Student: What chemical problem does this site pose? The target is the alkyl hydroperoxide reductase subunit C/thiol specific antioxidant domain-containing protein from Lichtheimia.

Its sequence is: MLFATCNKRLREDVDEPEPIRRRLITKNTIHDMTLKSYMQHNDSFTDLSISKLLNHARHLVLFCYRNDFTPQAIQDITDIQNYAAQFLALEAVPLALSTDTTMTHRAFARLLPQPLGFPLVSDNVRLFCNHLGTLDKEHGCSKRAIFIINPDKEIVYCRLYDDTTPFHIDPLIQHIS

The starting 64-residue minibinder is: MSMPQKLIAKARELLRRLARAEEAGDEEETARVKSKLTDVVFYFVRAVMNDLKGLSPEEERRIA

Here is the predicted structure of the unmutated complex.
Amino acid sequence: MLFATCNKRLREDVDEPEPIRRRLITKNTIHDMTLKSYMQHNDSFTDLSISKLLNHARHLVLFCYRNDFTPQAIQDITDIQNYAAQFLALEAVPLALSTDTTMTHRAFARLLPQPLGFPLVSDNVRLFCNHLGTLDKEHGCSKRAIFIINPDKEIVYCRLYDDTTPFHIDPLIQHIS
Amino acid sequence: MSMPQKLIAKARELLRRLARAEEAGDEEETARVKSKLTDVVFYFVRAVMNDLKGLSPEEERRIA
Repeated sequence: MLFATCNKRLREDVDEPEPIRRRLITKNTIHDMTLKSYMQHNDSFTDLSISKLLNHARHLVLFCYRNDFTPQAIQDITDIQNYAAQFLALEAVPLALSTDTTMTHRAFARLLPQPLGFPLVSDNVRLFCNHLGTLDKEHGCSKRAIFIINPDKEIVYCRLYDDTTPFHIDPLIQHIS
Repeated sequence: MSMPQKLIAKARELLRRLARAEEAGDEEETARVKSKLTDVVFYFVRAVMNDLKGLSPEEERRIA
């Protein structure tokens, strides 16, 4: 996974000193994968195909986060839901992914202030996080990140977030507009 | 126009209406439009997920 080349925006945004090493920006393709998911709209566990989702969306917007039941995850999931209609208007489907099980996702969703209009994806075996390069092997969870995936399954945007910065969704909406 | 496409068009209309309500400071209209947008998002998710399962409308009623 070329996740490191997708981190260029974070470095530019925070005005870090420019290293002598250069990062090659390349397009990256993900494999078609089946995603174990919790769907709150009908309280069900569903396997989602990336290819089939892309039949209904011009973009998938994948939000990776650490763990359910943390204050940052509550904020992250709530922020995504606040923008759900804007994603819909842009023909984008948001997905939120962590290494929690789907049963944990269901329990977590019940505590949130708003019902969720997007899937909570379970990567409990960590295969997708490892593929994306977001796996925090020390803690066994996903790093916080945003990926945008087009119908050719290309990653056309990625950005890594530290544990205290809320997802900055307004600039993301402008980017995919 | 498919149901998912109709719902996308409806979301766009409601977002324009929301922007006008917020600019006008009309709190009752703002709340009403936000509620309608929430409904539209849920109808879209339901329609897409049932289509992904290959369910007919009759089958959708049985599991919804």

Tutor: The binder must cover nonpolar groups, including target A85 and L88, while accommodating polar neighbors such as target H41, H56 and E91. Its first two helices and a loop face this surface. However plausible, the structures and binding effects here are computed, not measured.

Student: The first trial puts V40->M, F44->A and K53->S into the binder. What happens?

Tutor: Computed binding is about level, so the start remains the incumbent. Alanine hardly reaches target L88, where phenylalanine rested, but the binder shifts and its N-terminus meets target H56, perhaps compensating.

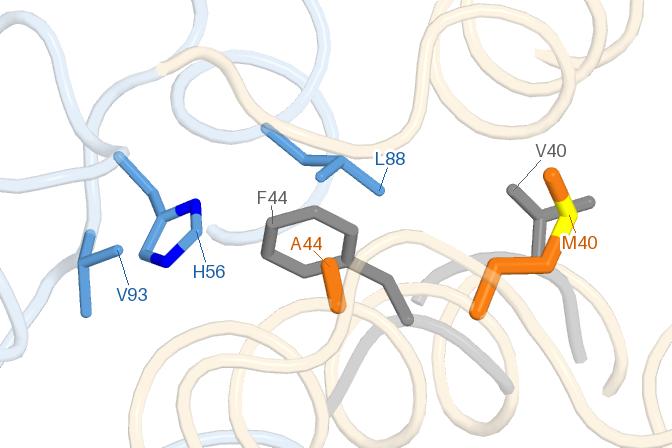
F44->A and V40->M, with old side chains gray, new ones orange, and target H56, L88 and V93 blue. Each close-up shows one of several predicted models, with close polar atoms joined by dashes; a bond that most other predictions lack is treated as absent in the text.

Student: What about L37->Y, F44->Y and K53->Y?

Tutor: The calculation favors this trio, which becomes the incumbent. Binder Y37 and Y44 keep their packing and add hydrogen bonds to the target backbone at N82 and A57, respectively. Binder Y53 finds no lasting partner. The pose also moves, so credit is hard to assign.

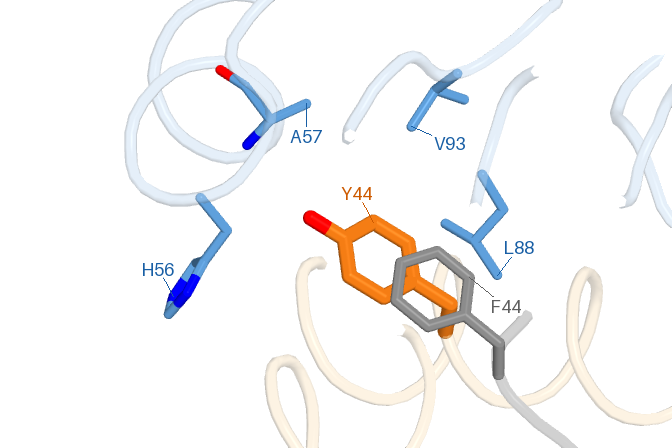
F44->Y beside target H56, A57, L88 and V93.

Student: And A11->R with F42->M?

Tutor: Computed binding drops sharply, and no reliable arrangement emerges. Binder A11 lies against target L88, where a long, charged arginine may not fit, but the ring covering target M39, H41 and N42 disappears too.

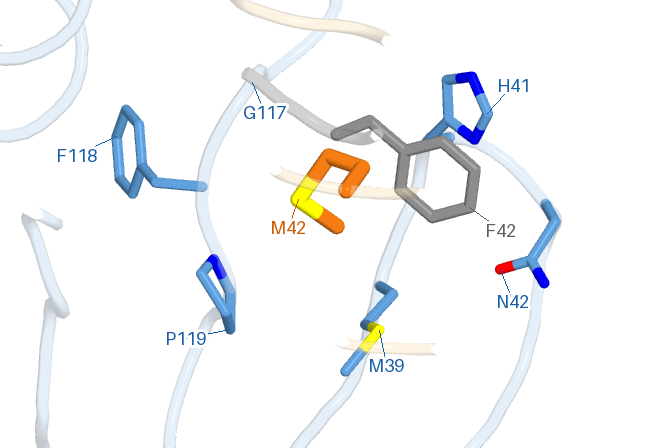
F42->M near target M39, H41 and N42.

Student: Suppose those positions take A11->F and F42->Q?

Tutor: That is far inferior by the score, again without a dependable pose. Crowding at target L88 or polarity against target M39 could be responsible.

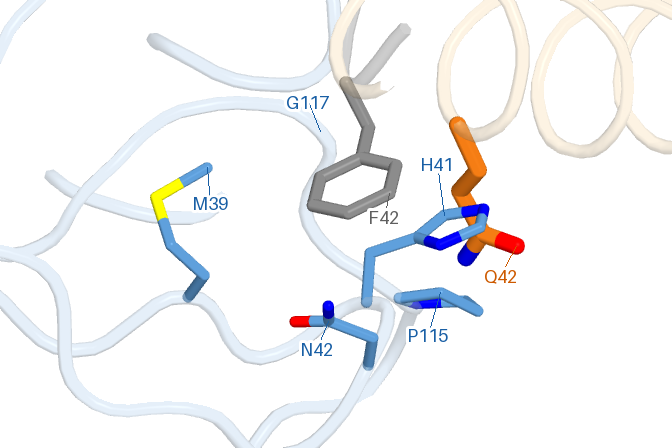
F42->Q, overlaid on the earlier pose, near target M39, H41 and G117.

Student: How do A11->L, L15->H and R62->H fare?

Tutor: They are predicted to impair binding severely, and the binder's placement is uncertain. Besides enlarging position 11, they put a polar ring where binder L15 meets target A85 and Q86, possibly spoiling that fit.

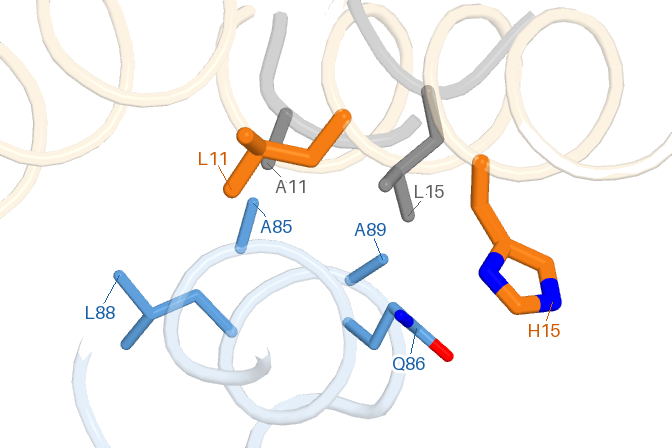
A11->L and L15->H with target A85, Q86 and L88.

Student: What of R12->W, F42->L and Y44->Q?

Tutor: The calculation strongly disfavors them and yields no trustworthy complex. Tryptophan cannot reproduce binder R12's salt bridge to target E91, and two contacting rings are removed, so several causes are possible.

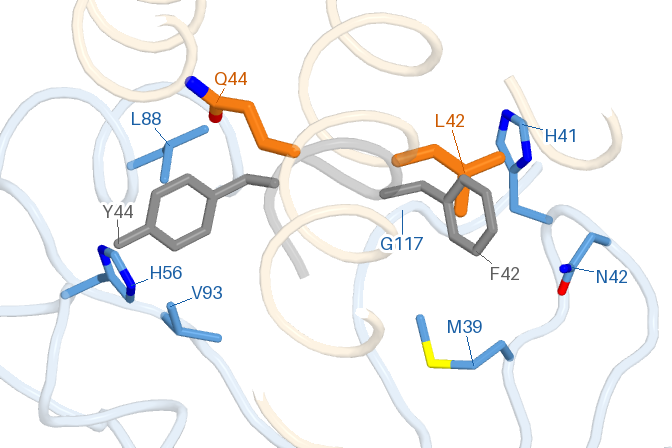
F42->L and Y44->Q, overlaid on the earlier pose, near target H41, L88 and V93.

Student: What do Y37->L and Y44->F do?

Tutor: Computed binding goes up, making this the incumbent. Both tyrosine hydrogen bonds vanish, yet binder L37 still covers target A85, and F44 nestles among target H56, L88 and V93. Binder D51 also gains a salt bridge to target K52. Perhaps the hydroxyls never repaid the cost of shedding water. Both substitutions are reversions, so only K53->Y carries forward.

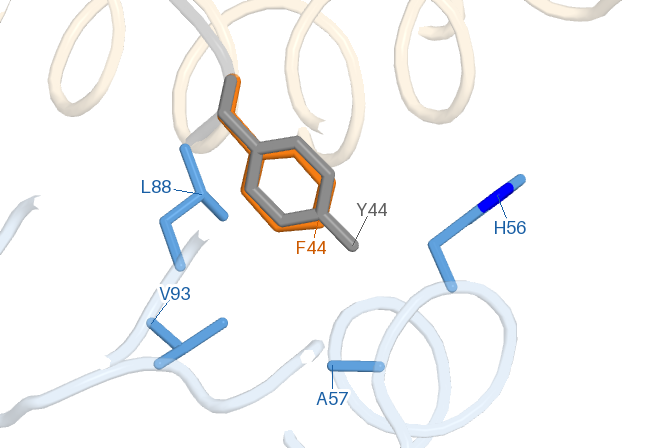
Y44->F among target H56, A57, L88 and V93.

Student: And L37->I with F44->Y?

Tutor: The pair is inferior by the score. Isoleucine still touches target A85, and tyrosine regains its bond to target A57, but the ring leaves target H56, and binder V41 and V48 lose some packing. The hydrogen bond apparently does not compensate.

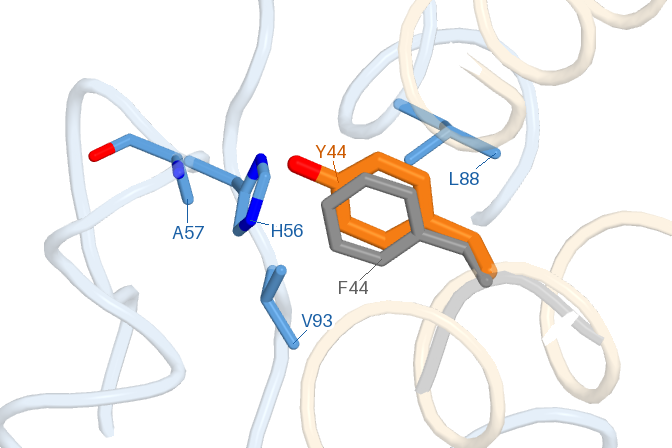
F44->Y with target H56, A57, L88 and V93.

Student: How about T38->Q, F44->Y and M49->R?

Tutor: Computed binding falls steeply. Binder M49 lies along target L48, S49, K52 and L53, whereas arginine reaches only target T46 and L48. The salt bridge to target K52 goes too, possibly disturbed by the added positive charge. Binder position 38 switches its hydrogen bond from target Q81 to Q114.

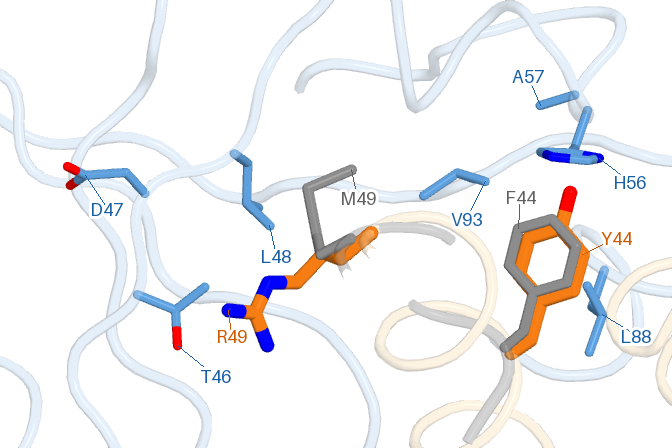
M49->R and F44->Y near target T46, L48 and L88.

Student: What follows from A11->V, L37->E and Y43->L?

Tutor: Predicted binding is essentially unchanged, and the incumbent stays. Valine keeps target L88 and adds A85 and A89, while glutamate rests on target A85 as leucine did. Binder Y43 only grazed the target, so its removal probably costs little.

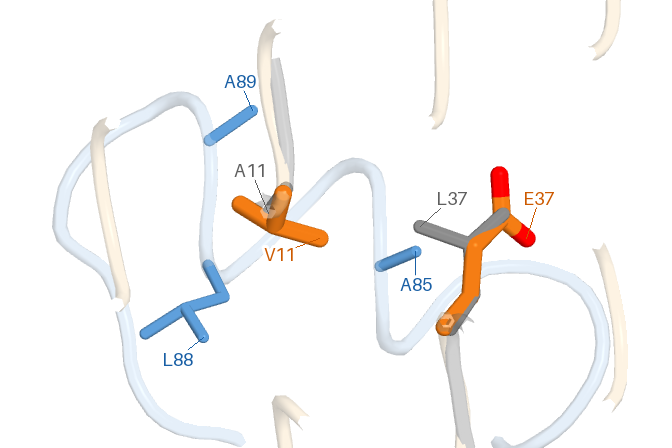
A11->V and L37->E against target A85, L88 and A89.

Student: And P4->A, L37->F and F44->L?

Tutor: These are heavily disfavored by the calculation, with no credible docking. Binder P4 and F44 both lean on target H56, so replacing them together may undermine that patch.

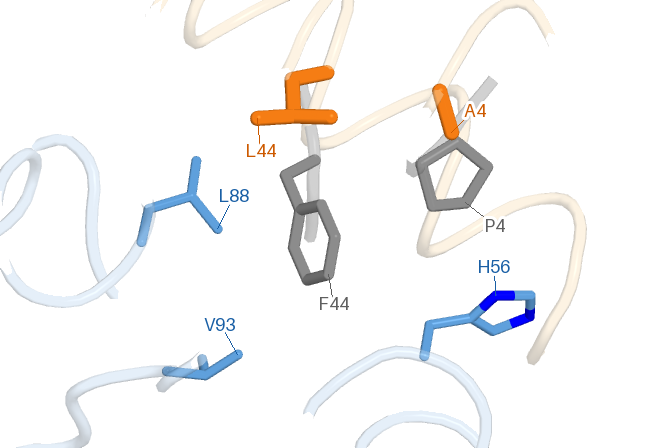
F44->L and P4->A, overlaid on the earlier pose, near target H56, L88 and V93.

Student: What happens with R12->F, T38->S and F42->W?

Tutor: They are predicted to impair binding greatly. Tryptophan keeps phenylalanine's partners and adds a hydrogen bond to target H41. However, binder F12 loses arginine's links to target E91 and the A89 backbone, and serine retains target Q81 but loses L116. Those losses may dominate.

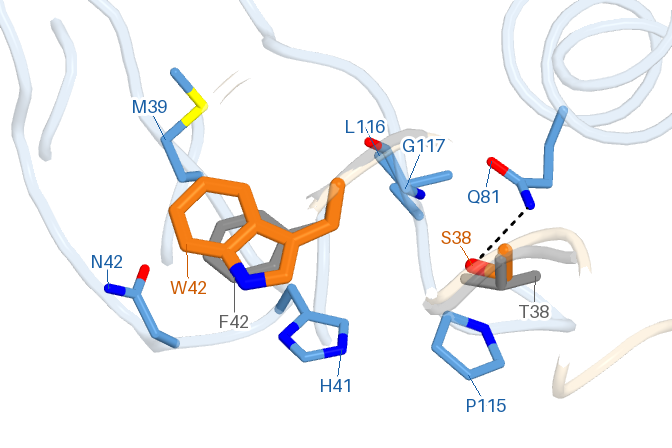
F42->W and T38->S near target H41, Q81 and L116.

Student: How does L15->M with F44->L compare?

Tutor: It is far inferior by the score. Methionine preserves contact with target A85 and Q86, but leucine holds only target L88, giving up H56 and V93. Binder I8 also slips off target L88. The missing ring seems the likelier cause.

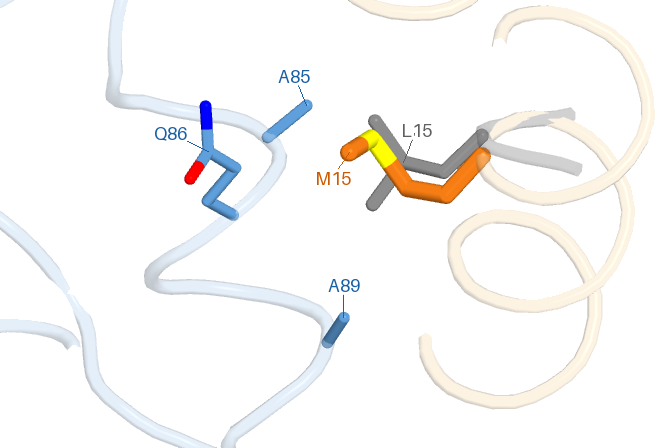
L15->M beside target A85, Q86 and A89.

Student: What about V45->W and V48->E?

Tutor: Computed binding goes down markedly. Tryptophan touches more of the target, but glutamate trades packing on target K52 and L53 for a hydrogen bond to target H56. Binder T38 and D39 lose their hydrogen bonds, suggesting that the pair unsettles the helix.

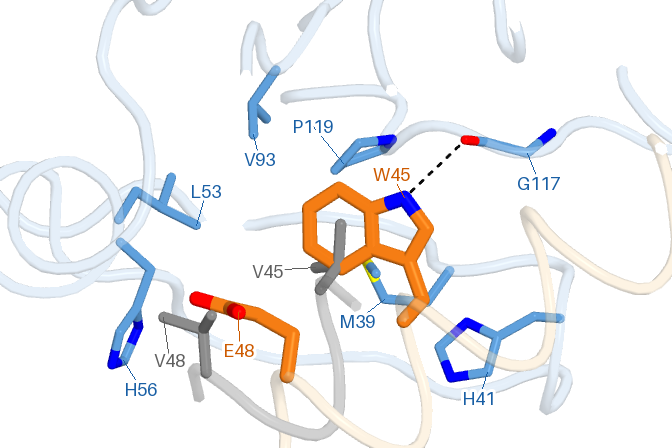
V45->W and V48->E among target M39, L53, H56 and G117.

Student: And D39->N, F42->M and V48->I?

Tutor: The calculation disfavors them. Asparagine loses aspartate's hydrogen bond to target H41, while methionine loses target N42 and the backbone bond to target G117. Isoleucine keeps valine's partners. Since binder M42 permits a defined pose here, A11->R looks more suspect in the earlier pairing.

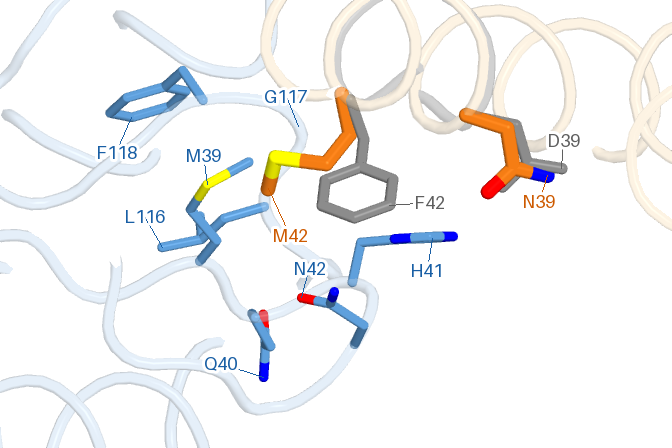
F42->M and D39->N near target H41, N42 and G117.

Student: What comes of P4->Q, L37->F and F44->M?

Tutor: They are predicted to impair binding badly, leaving the pose unresolved. Two partners of target H56 change again, but L37->F also recurs, so the cause stays open.

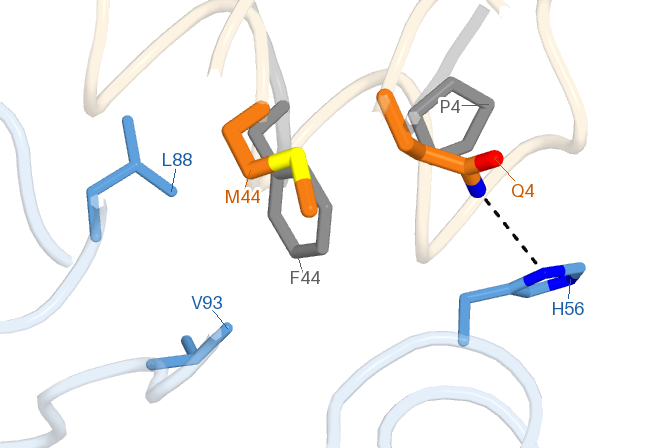
F44->M and P4->Q with target H56, L88 and V93.

Student: And A11->K, R12->F and F44->L?

Tutor: Computed binding plunges, with no convincing placement. The set plausibly compounds three problems: a long, charged residue against target L88, no salt bridge to target E91, and no ring reaching target V93.

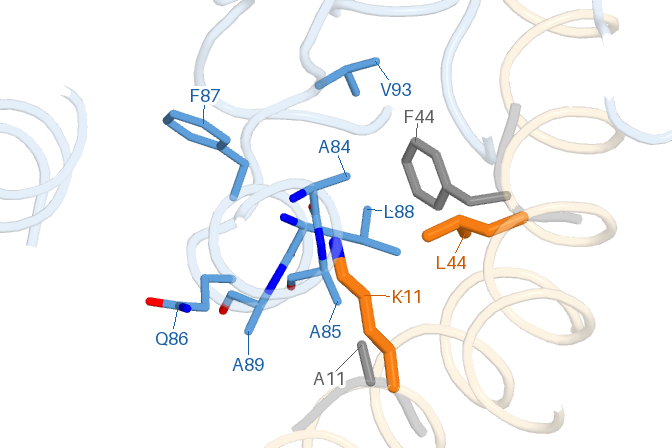
F44->L and A11->K, overlaid on the earlier pose, near target A85, L88 and V93.

Student: Which design is best overall?

Tutor: The incumbent from the seventh trial: MSMPQKLIAKARELLRRLARAEEAGDEEETARVKSKLTDVVFYFVRAVMNDLYGLSPEEERRIA

It is far superior to the start by the score, with a confidently modelled interface, yet differs only by K53->Y. That tyrosine makes no steady target contact, so direct contacts do not explain the gain. It may influence how the binder seats itself.

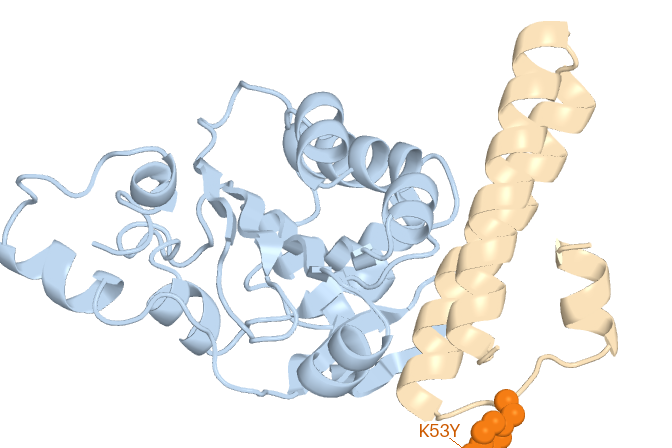
The final complex, with the target pale blue, the binder pale orange and K53->Y as orange spheres.

Student: So what does this target want from a binder?

Tutor: The predictions favor a nonpolar core with polar anchors, though grouped substitutions make most individual preferences tentative. On the binder's first helix, that means P4 against target H56, I8 and a small residue at 11 against target L88, L15 on target A85, and R12 pairing with target E91.

On the second, they favor phenylalanines at 42 and 44, facing target H41 and V93 respectively, valines at 41, 45 and 48, and M49 along target L53. Binder T38, D39 and loop residue D51 supply polar links to target Q81, H41 and K52. Binder position 53 does better as tyrosine than lysine, while 37 accepts leucine or apparently glutamate.

They discourage large residues at binder position 11, leucine at 44, charge at 48 or 49, and giving up snug packing for an extra hydrogen bond.